Target, an HTH cro/C1-type domain-containing protein from a termite gut metagenome (possibly one domain of it): MKKGKKEIDLYISNVMTKKRLERGWTQTQIALYMGVSVVFINAVQNRNKPDHLNVYHINLLAEIFNCSPREFLPETPILEK

Starting nanobody (VHH), numbered sequentially along the chain: QVQLQESGGGLVQAGGSLRLSCAASGRTSNILAMAWFRQTPGKEREFVAAIAWRNGNTLYADSVKGRLTISRGNAKNTVSLQMNVLKPDDTAVYYCAAEDKSYNPPFSYWGQGTQVTVSS

Predicted complex (target, then binder):
């Protein structure tokens, strides 16, 4: 049983982090806007935890950041190491 | 492109209550959140409370939890700050602020501020 985060899920979380930082938002602000806990935001960014942003979260983040949901996905598949 | 107008400040005795209001006008369709900050002379602005527009979730500074309540007003694009059990330490200029979806710095829109003074 894998305990860590898959590479594609980490990629998506990194996009969220980049867009948050570009706006100067704290983790607490993004959690408030999404309606999730700060604990969840921290967990999805932690490579050692299996927590991840799902498709619903990606769609919600696209609305919050006023961008296409496509911006959260890589142009080509990410293979597991 | 968003204008904010605070009201409701004034002088109140310790233990008393006050209700601040803030109305937003202009291009308000992209508002993500509205918030209250406060500032005393010689100090940096301090976050007080915020409310997210989409879901109504609220966030409070630890120093005000249980005493101050942010809510949306009945009028379109308004927020209120109900301030109960006020302390002299709550004396400050209170600013309304707004965060929008555009690619701007956080809380790009600010009101002029309203003075709250709490006497001992």

Every structure and binding outcome here came from computational prediction, and none was measured.

## Step 1: A50V+E99F+K101Y

Predicted binding after A50V+E99F+K101Y was weaker. The replacements enlarged a small side chain in the binder's CDR2 and traded two CDR3 charges for aromatic rings. Neither this variant nor the starting nanobody could be placed reliably on the target, so contacts offered no explanation. The starting sequence remained the working design.

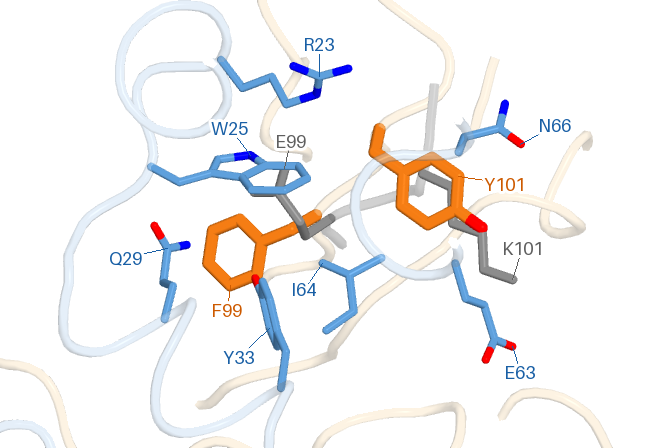
Binder replacements K101Y and E99F, with old side chains in gray, new ones in orange and target residues, including Arg23, Trp25, Tyr33 and Glu63, in blue. Dashes in these pictures mark polar contacts in a single prediction; some don't hold up in repeat predictions, and the text doesn't count them.

## Step 2: R54F+N57M+E99I

The predicted affinity class for R54F+N57M+E99I was unaltered. Three charged or polar binder residues, two in CDR2 and one in CDR3, became hydrophobic. The extra nonpolar surface left the binding mode unresolved, and the set was dropped.

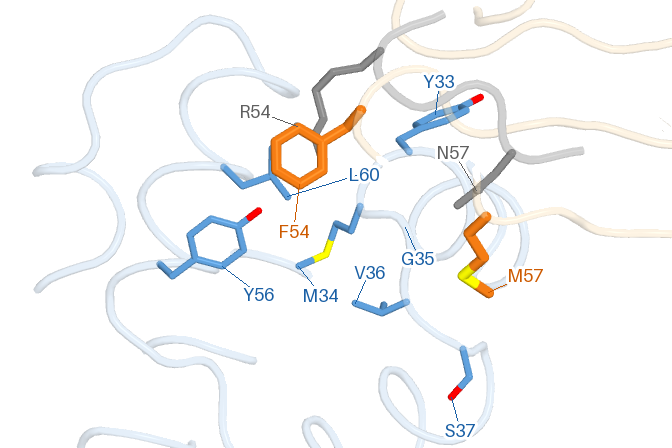
Binder replacements R54F and N57M, with target Tyr33 through Ser37, Tyr56 and Leu60.

## Step 3: E99F

With E99F alone, the modelled interaction was undisturbed. Exchanging the CDR3 carboxylate for a phenyl ring left the placement uncertain, and the binder kept Glu99. The loss in step 1 therefore probably involved one or both of the other replacements.

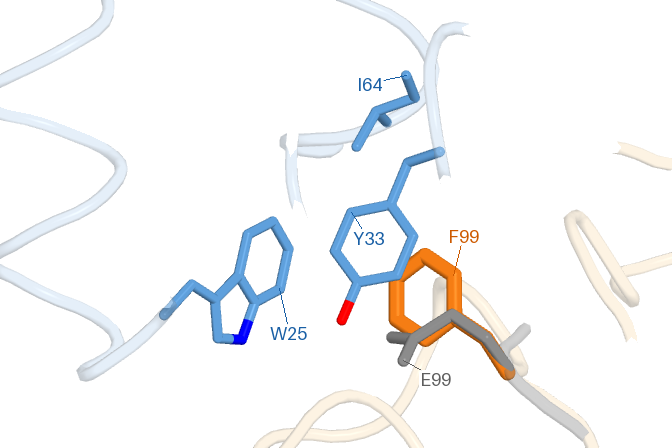
E99F, with the old binder laid onto the new pose beside target Trp25, Tyr33 and Ile64.

## Step 4: L59I

Predicted binding of the target after L59I deteriorated. This CDR2 replacement preserved size and hydrophobicity but moved the side chain's branch next to the backbone. No dependable complex was available to show why that mattered, and the binder retained Leu59.

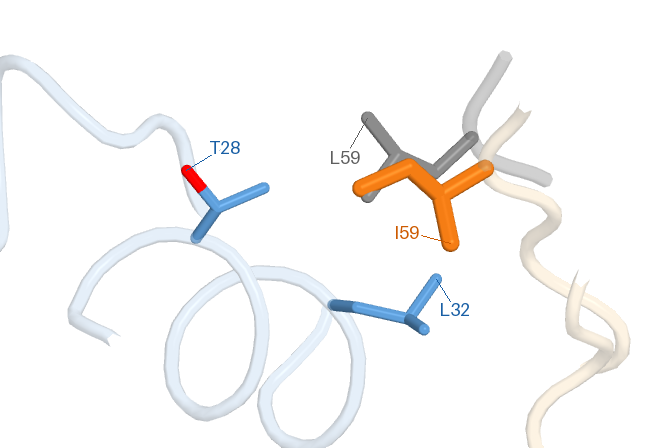
Binder replacement L59I, with target Thr28 and Leu32.

## Step 5: A52I+D100E+F107Q

For variant A52I+D100E+F107Q, computed affinity decreased relative to the working design. The binder gained bulk in CDR2, while in CDR3 an acid was lengthened and an aromatic ring became a polar amide. Its orientation stayed uncertain, and no single replacement could be blamed. All three were discarded.

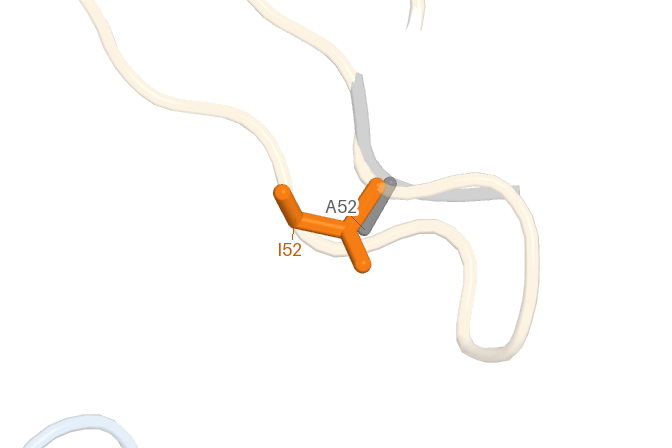
A52I, with the old binder laid onto the new pose and no target residue near enough to draw.

## Step 6: N104Y

Predicted binding after N104Y was about the same. Whereas Asn104 in CDR3 had no assignable partners, the tyrosine lay against target Glu22 and Arg23 and hydrogen-bonded to Arg23. A ring bearing a hydroxyl can suit such long, charged side chains, but these contacts brought no clear advantage, and the replacement was not kept.

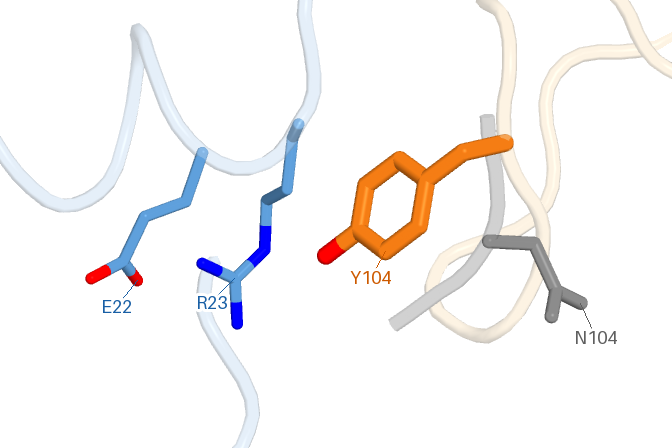
Binder replacement N104Y, with target Glu22 and Arg23.

## Step 7: N57L+D100Q+P105Q

The predicted affinity class for N57L+D100Q+P105Q was compromised. A CDR2 amide became hydrophobic, and CDR3 lost both a negative charge and a proline's backbone restraint. The modelled complex was too uncertain to suggest a cause, and the working design stayed as it was.

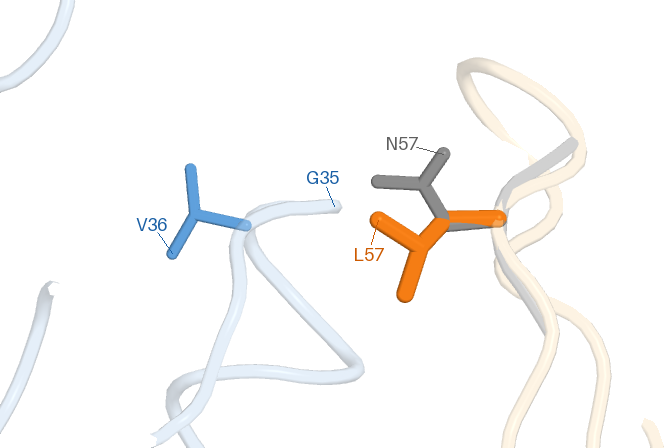
N57L, with the old binder superimposed on the new pose near target Gly35 and Val36.

## Step 8: R54F+T58I+P106R

Due to R54F+T58I+P106R, the modelled interaction was undermined. CDR2 became more hydrophobic at two positions, and a CDR3 proline gave way to a long, positively charged side chain. No trustworthy contacts could be read before or after, and none of the three was carried forward.

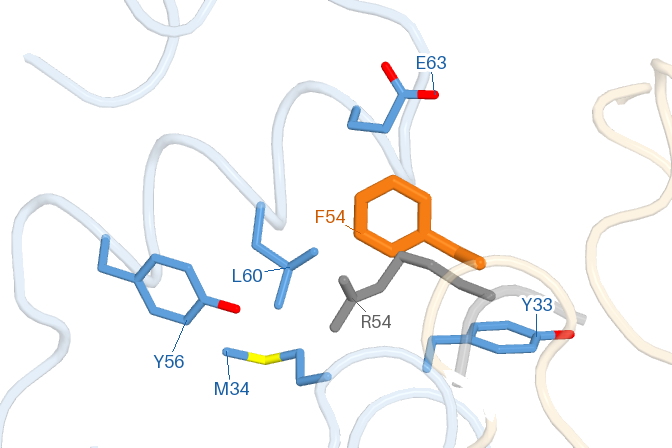
Binder replacement R54F, with target Tyr33, Met34, Tyr56, Leu60 and Glu63.

## Step 9: F107W

Predicted binding of the target after F107W improved greatly, and this variant became the working design. With a larger aromatic ring in CDR3, the nanobody now took up a credible position. Yet Trp107 only grazed target Gln29 and Tyr33, too lightly to explain the gain directly. The indole may instead have supported a CDR3 conformation that let other residues engage.

In this complex, binder Glu99 rested against target Trp25 and Tyr33 and hydrogen-bonded to both, while binder Lys101 formed a salt bridge with target Glu63. From CDR2, Ala52 and Leu59 leaned on target Leu32, and Asn55 hydrogen-bonded to its backbone.

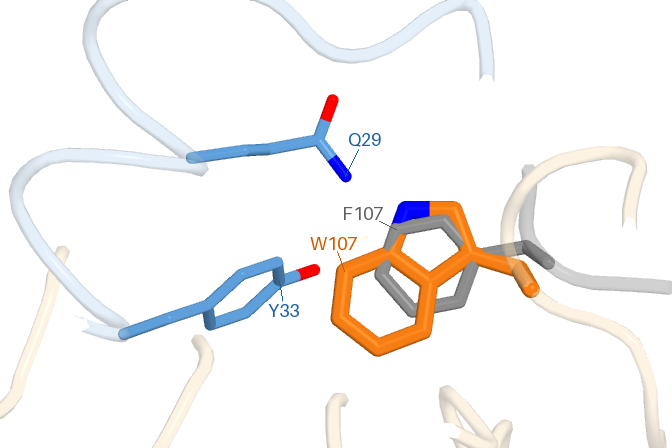
Binder replacement F107W, with target Gln29 and Tyr33.

## Step 10: E99D

For variant E99D, computed affinity decreased relative to the working design. The shorter CDR3 acid kept the hydrogen bond and packing with target Tyr33 and found a hydrogen bond to Gln29, but it lost both interactions with Trp25. Elsewhere, binder Pro106 came against target Gln29, while binder Asn55 and Leu59 lost their contacts with target Leu32.

Since the charge was unchanged, reach was the likely issue in this binding mode: glutamate's extra methylene seemed to let it engage both target rings. Glu99 stayed.

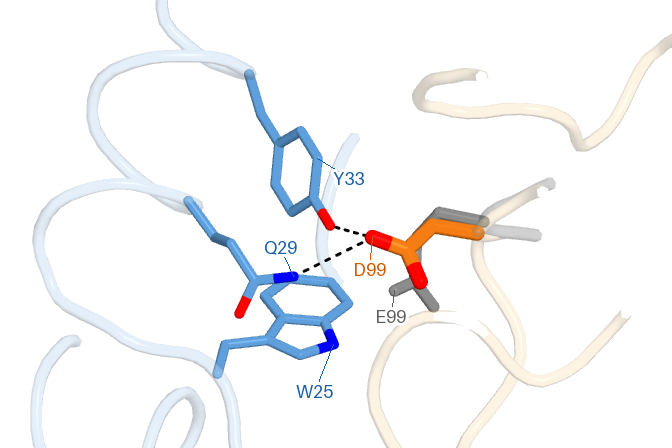
Binder replacement E99D, with target Trp25, Gln29 and Tyr33.

## Step 11: K101R

Predicted binding after K101R was essentially the same. Both residues hydrogen-bonded to target Arg23 through the CDR3 backbone. Lysine's salt bridge with target Glu63 gave way to arginine lying against that residue and hydrogen-bonding to its backbone. The exchange appeared roughly even, and the working design kept Lys101.

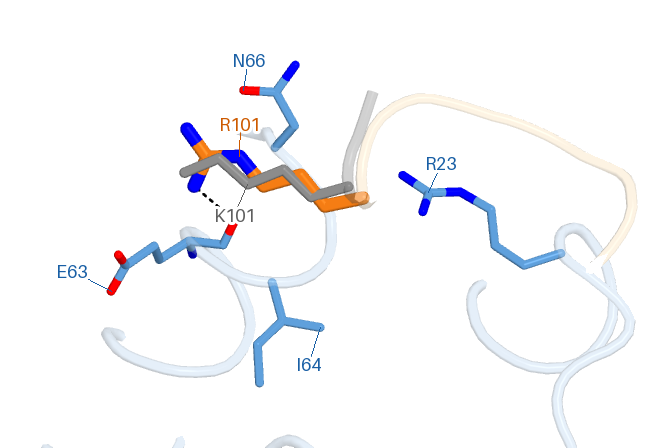
Binder replacement K101R, with target Arg23, Glu63, Ile64 and Asn66.

## Step 12: S102D

The predicted affinity class for S102D was compromised. Ser102 in CDR3 had no persistent target partner, and the aspartate only brushed target Arg23. Meanwhile, binder Lys101 lost its salt bridge with target Glu63, and binder Asn55 lost its hydrogen bond to the backbone of target Leu32. A new negative charge next to Lys101 may have competed for the lysine or shifted the loop. Ser102 was retained.

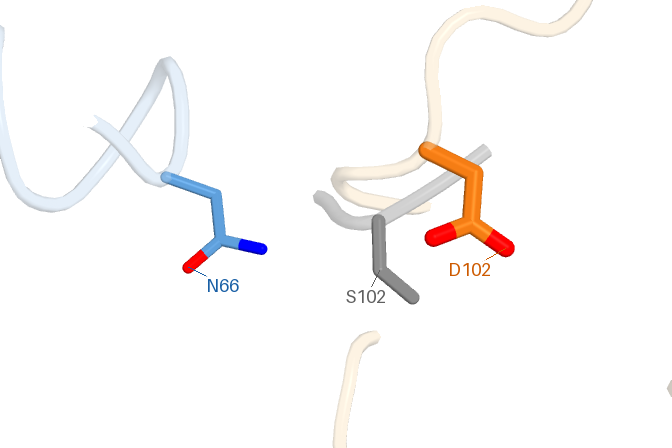
Binder replacement S102D, with target Asn66.

## Step 13: A52S+N57R+K101R

Due to A52S+N57R+K101R, the modelled interaction was reinforced, and all three entered the working design. In CDR2, Ser52 sat against target Leu32 as alanine had. Arg57 settled onto target Gly35, whereas asparagine had only skimmed Leu32 and Gly35. In CDR3, Arg101 preserved the backbone hydrogen bond to target Arg23 and the salt bridge with Glu63, and added contact with Asn66. Binder Leu59 lost its packing against target Leu32.

The long arginines plausibly helped by covering more of the target's loops. However, K101R alone had been neutral and the other two were not tried separately, so the gain belonged to the combination.

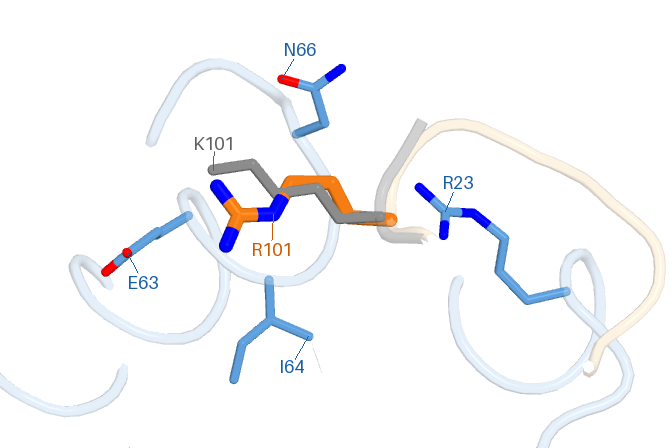
Binder replacement K101R, shown among target Arg23, Glu63, Ile64 and Asn66.

## Step 14: S52D+L59V+P106N

Predicted binding of the target after S52D+L59V+P106N deteriorated sharply. Binder Ser52 had rested on target Leu32, binder Leu59 on target Thr28, and binder Pro106 on target Gly24 and Trp25. The variant could no longer be positioned with confidence. A charge beside a leucine, a shorter hydrophobic side chain and a more flexible CDR3 could each have contributed, but their effects were not separable. The set was rejected.

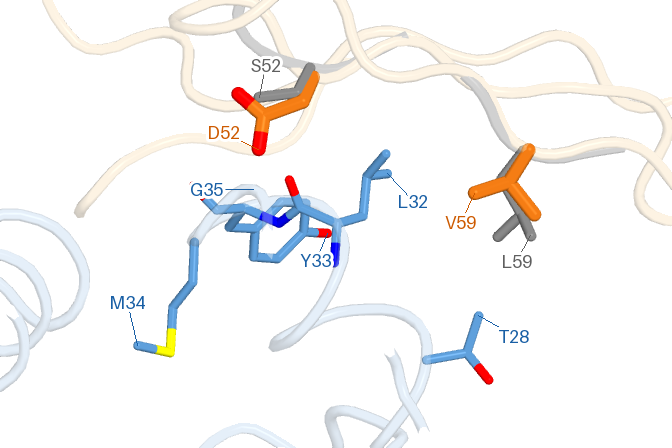
L59V and S52D, with the variant laid onto the earlier design's pose near target Thr28 and Leu32 through Gly35.

## Step 15: W107F

For variant W107F, computed affinity decreased relative to the working design. The restored phenylalanine made the same marginal contact with target Gln29 and Tyr33 as tryptophan, but binder Arg101 lost its salt bridge with target Glu63. Together with step 9, this suggested that the larger ring acted indirectly, perhaps by organizing CDR3. Trp107 stayed.

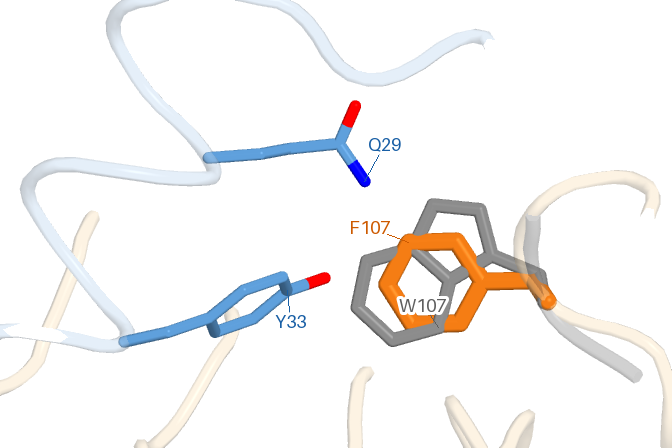
Binder replacement W107F, with target Gln29 and Tyr33.

## Step 16: G56N

Predicted binding after G56N was about the same. Neither glycine nor asparagine at this CDR2 position made lasting contact with the target. The loop apparently tolerated a side chain here without gaining from it, and Gly56 was kept.

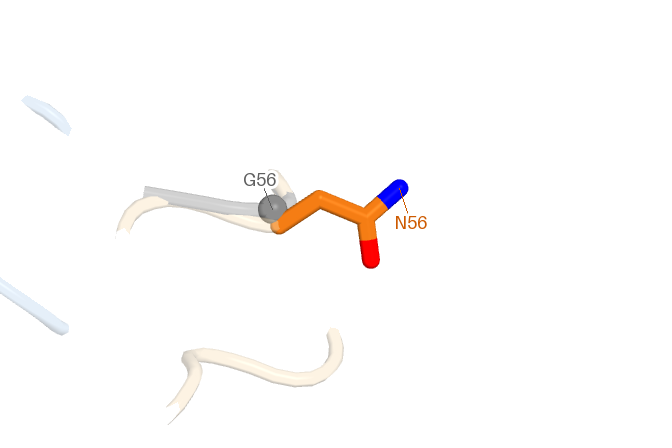
Binder replacement G56N, with no target residue close enough to show.

## Step 17: R54H

The predicted affinity class for R54H was severely compromised. Arg54 in CDR2 had lain against target Leu60 and formed a salt bridge with Glu63. Histidine, shorter and mostly uncharged, held no consistent contact. Binder Asn104 also came away from target Arg23, and a new hydrogen bond from binder Ser52 to the backbone of target Leu32 did not compensate.

Arginine's length and charge seemed well matched to this helical patch, and Arg54 stayed. Its removal had passed without penalty in step 2, but that was alongside other replacements and before a binding mode had emerged.

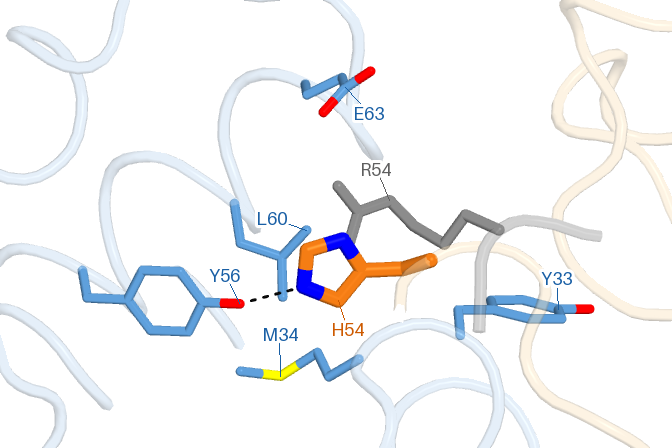
Binder replacement R54H, with target Tyr33, Met34, Tyr56, Leu60 and Glu63.

## Step 18: P105S

Due to P105S, the modelled interaction was reinforced, and the replacement joined the working design. Serine, like proline, made only glancing contact with target Arg23, so the differences lay elsewhere in CDR3. Binder Glu99 gained a hydrogen bond to target Gln29, and the backbone of binder Tyr103 gained one to target Arg23. Packing was lost between binder Asn104 and target Arg23, and between binder Pro106 and target Gly24. Removing the proline ring probably let the loop adjust toward better hydrogen bonding.

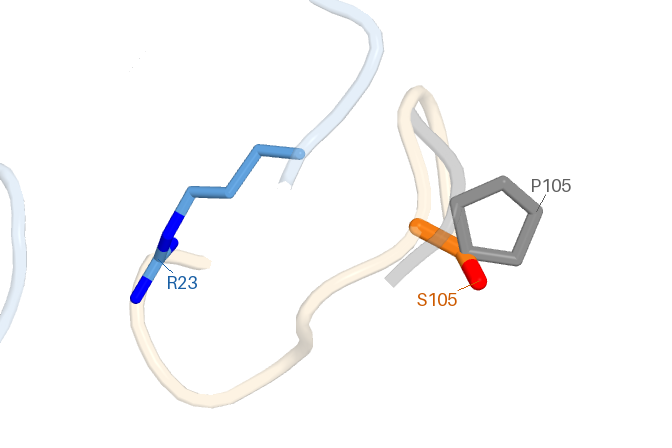
Binder replacement P105S, with target Arg23.

## Step 19: S52N+R57K+E99A

Predicted binding of the target after S52N+R57K+E99A deteriorated greatly. Binder Asn52 exchanged serine's packing against target Leu32 for hydrogen bonds to the backbone of Leu32 and Tyr33 and contact with Gly35. Binder Asn55 lost its own bonds to those two residues and bonded to the Gly35 backbone instead. Binder Lys57 extended along target Gly35, Val36 and Ser37, where arginine had covered only Gly35, and binder Ala33 and Ala50 closed onto target Leu32.

In CDR3, Ala99 still touched target Tyr33 but gave up glutamate's hydrogen bonds to Trp25, Gln29 and Tyr33, along with its packing against Trp25. Given step 10, this loss plausibly outweighed the new contacts, although E99A was not tested alone. The set was discarded.

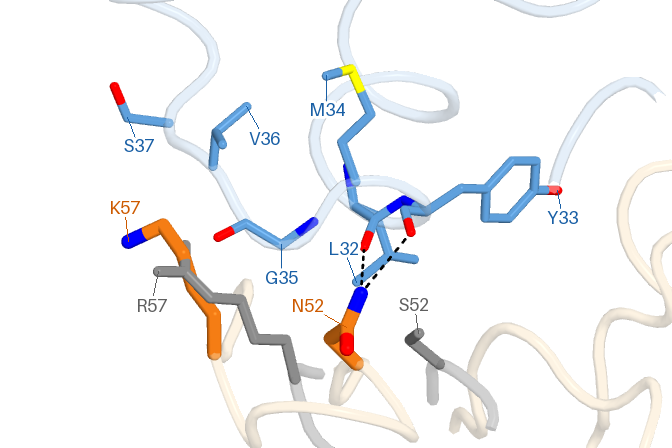
Binder replacements R57K and S52N, with target Leu32 through Ser37.

## The final design

The best design was the one from step 18, carrying A52S+N57R+K101R+P105S+F107W. Its predicted binding was far stronger than that of the starting nanobody, and its interface was modelled with moderate confidence.

Final sequence: QVQLQESGGGLVQAGGSLRLSCAASGRTSNILAMAWFRQTPGKEREFVAAISWRNGRTLYADSVKGRLTISRGNAKNTVSLQMNVLKPDDTAVYYCAAEDRSYNSPWSYWGQGTQVTVSS

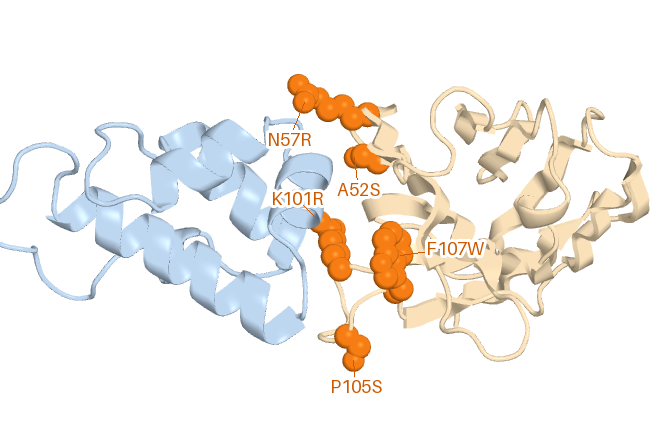
The whole final complex, with the target in pale blue, the binder in pale orange and side chains that differ from the start as orange spheres.

## What the predictions favored

In CDR3, the predictions favored glutamate at binder position 99, long enough to hydrogen-bond to target Trp25, Gln29 and Tyr33. Binder Leu32 in CDR1 lay against the same two rings and target Ile64, and binder Ala33 against target Tyr33, though neither was varied. Target Glu63 was best met by long, positive side chains: arginine at binder position 54, which also covered target Leu60, and arginine or lysine at 101. The binder backbone at 101 and 103 engaged target Arg23.

Along target Leu32 through Gly35, the preferred CDR2 had a small residue at 52, Asn55 bonding to the target backbone, and arginine at 57, with the choices at 52 and 57 supported only in combination. Binder Leu59 rested on target Thr28. Tryptophan at 107 and serine at 105 were each favored despite little direct contact, probably for their effect on the shape of CDR3.

Within this binding mode, the predictions argued against shortening binder Glu99, replacing Arg54 with histidine, placing aspartate at 102 or returning Trp107 to phenylalanine. They also disfavored S52D+L59V+P106N as a set, and extra CDR2 contacts when these came with the loss of the Glu99 hydrogen bonds.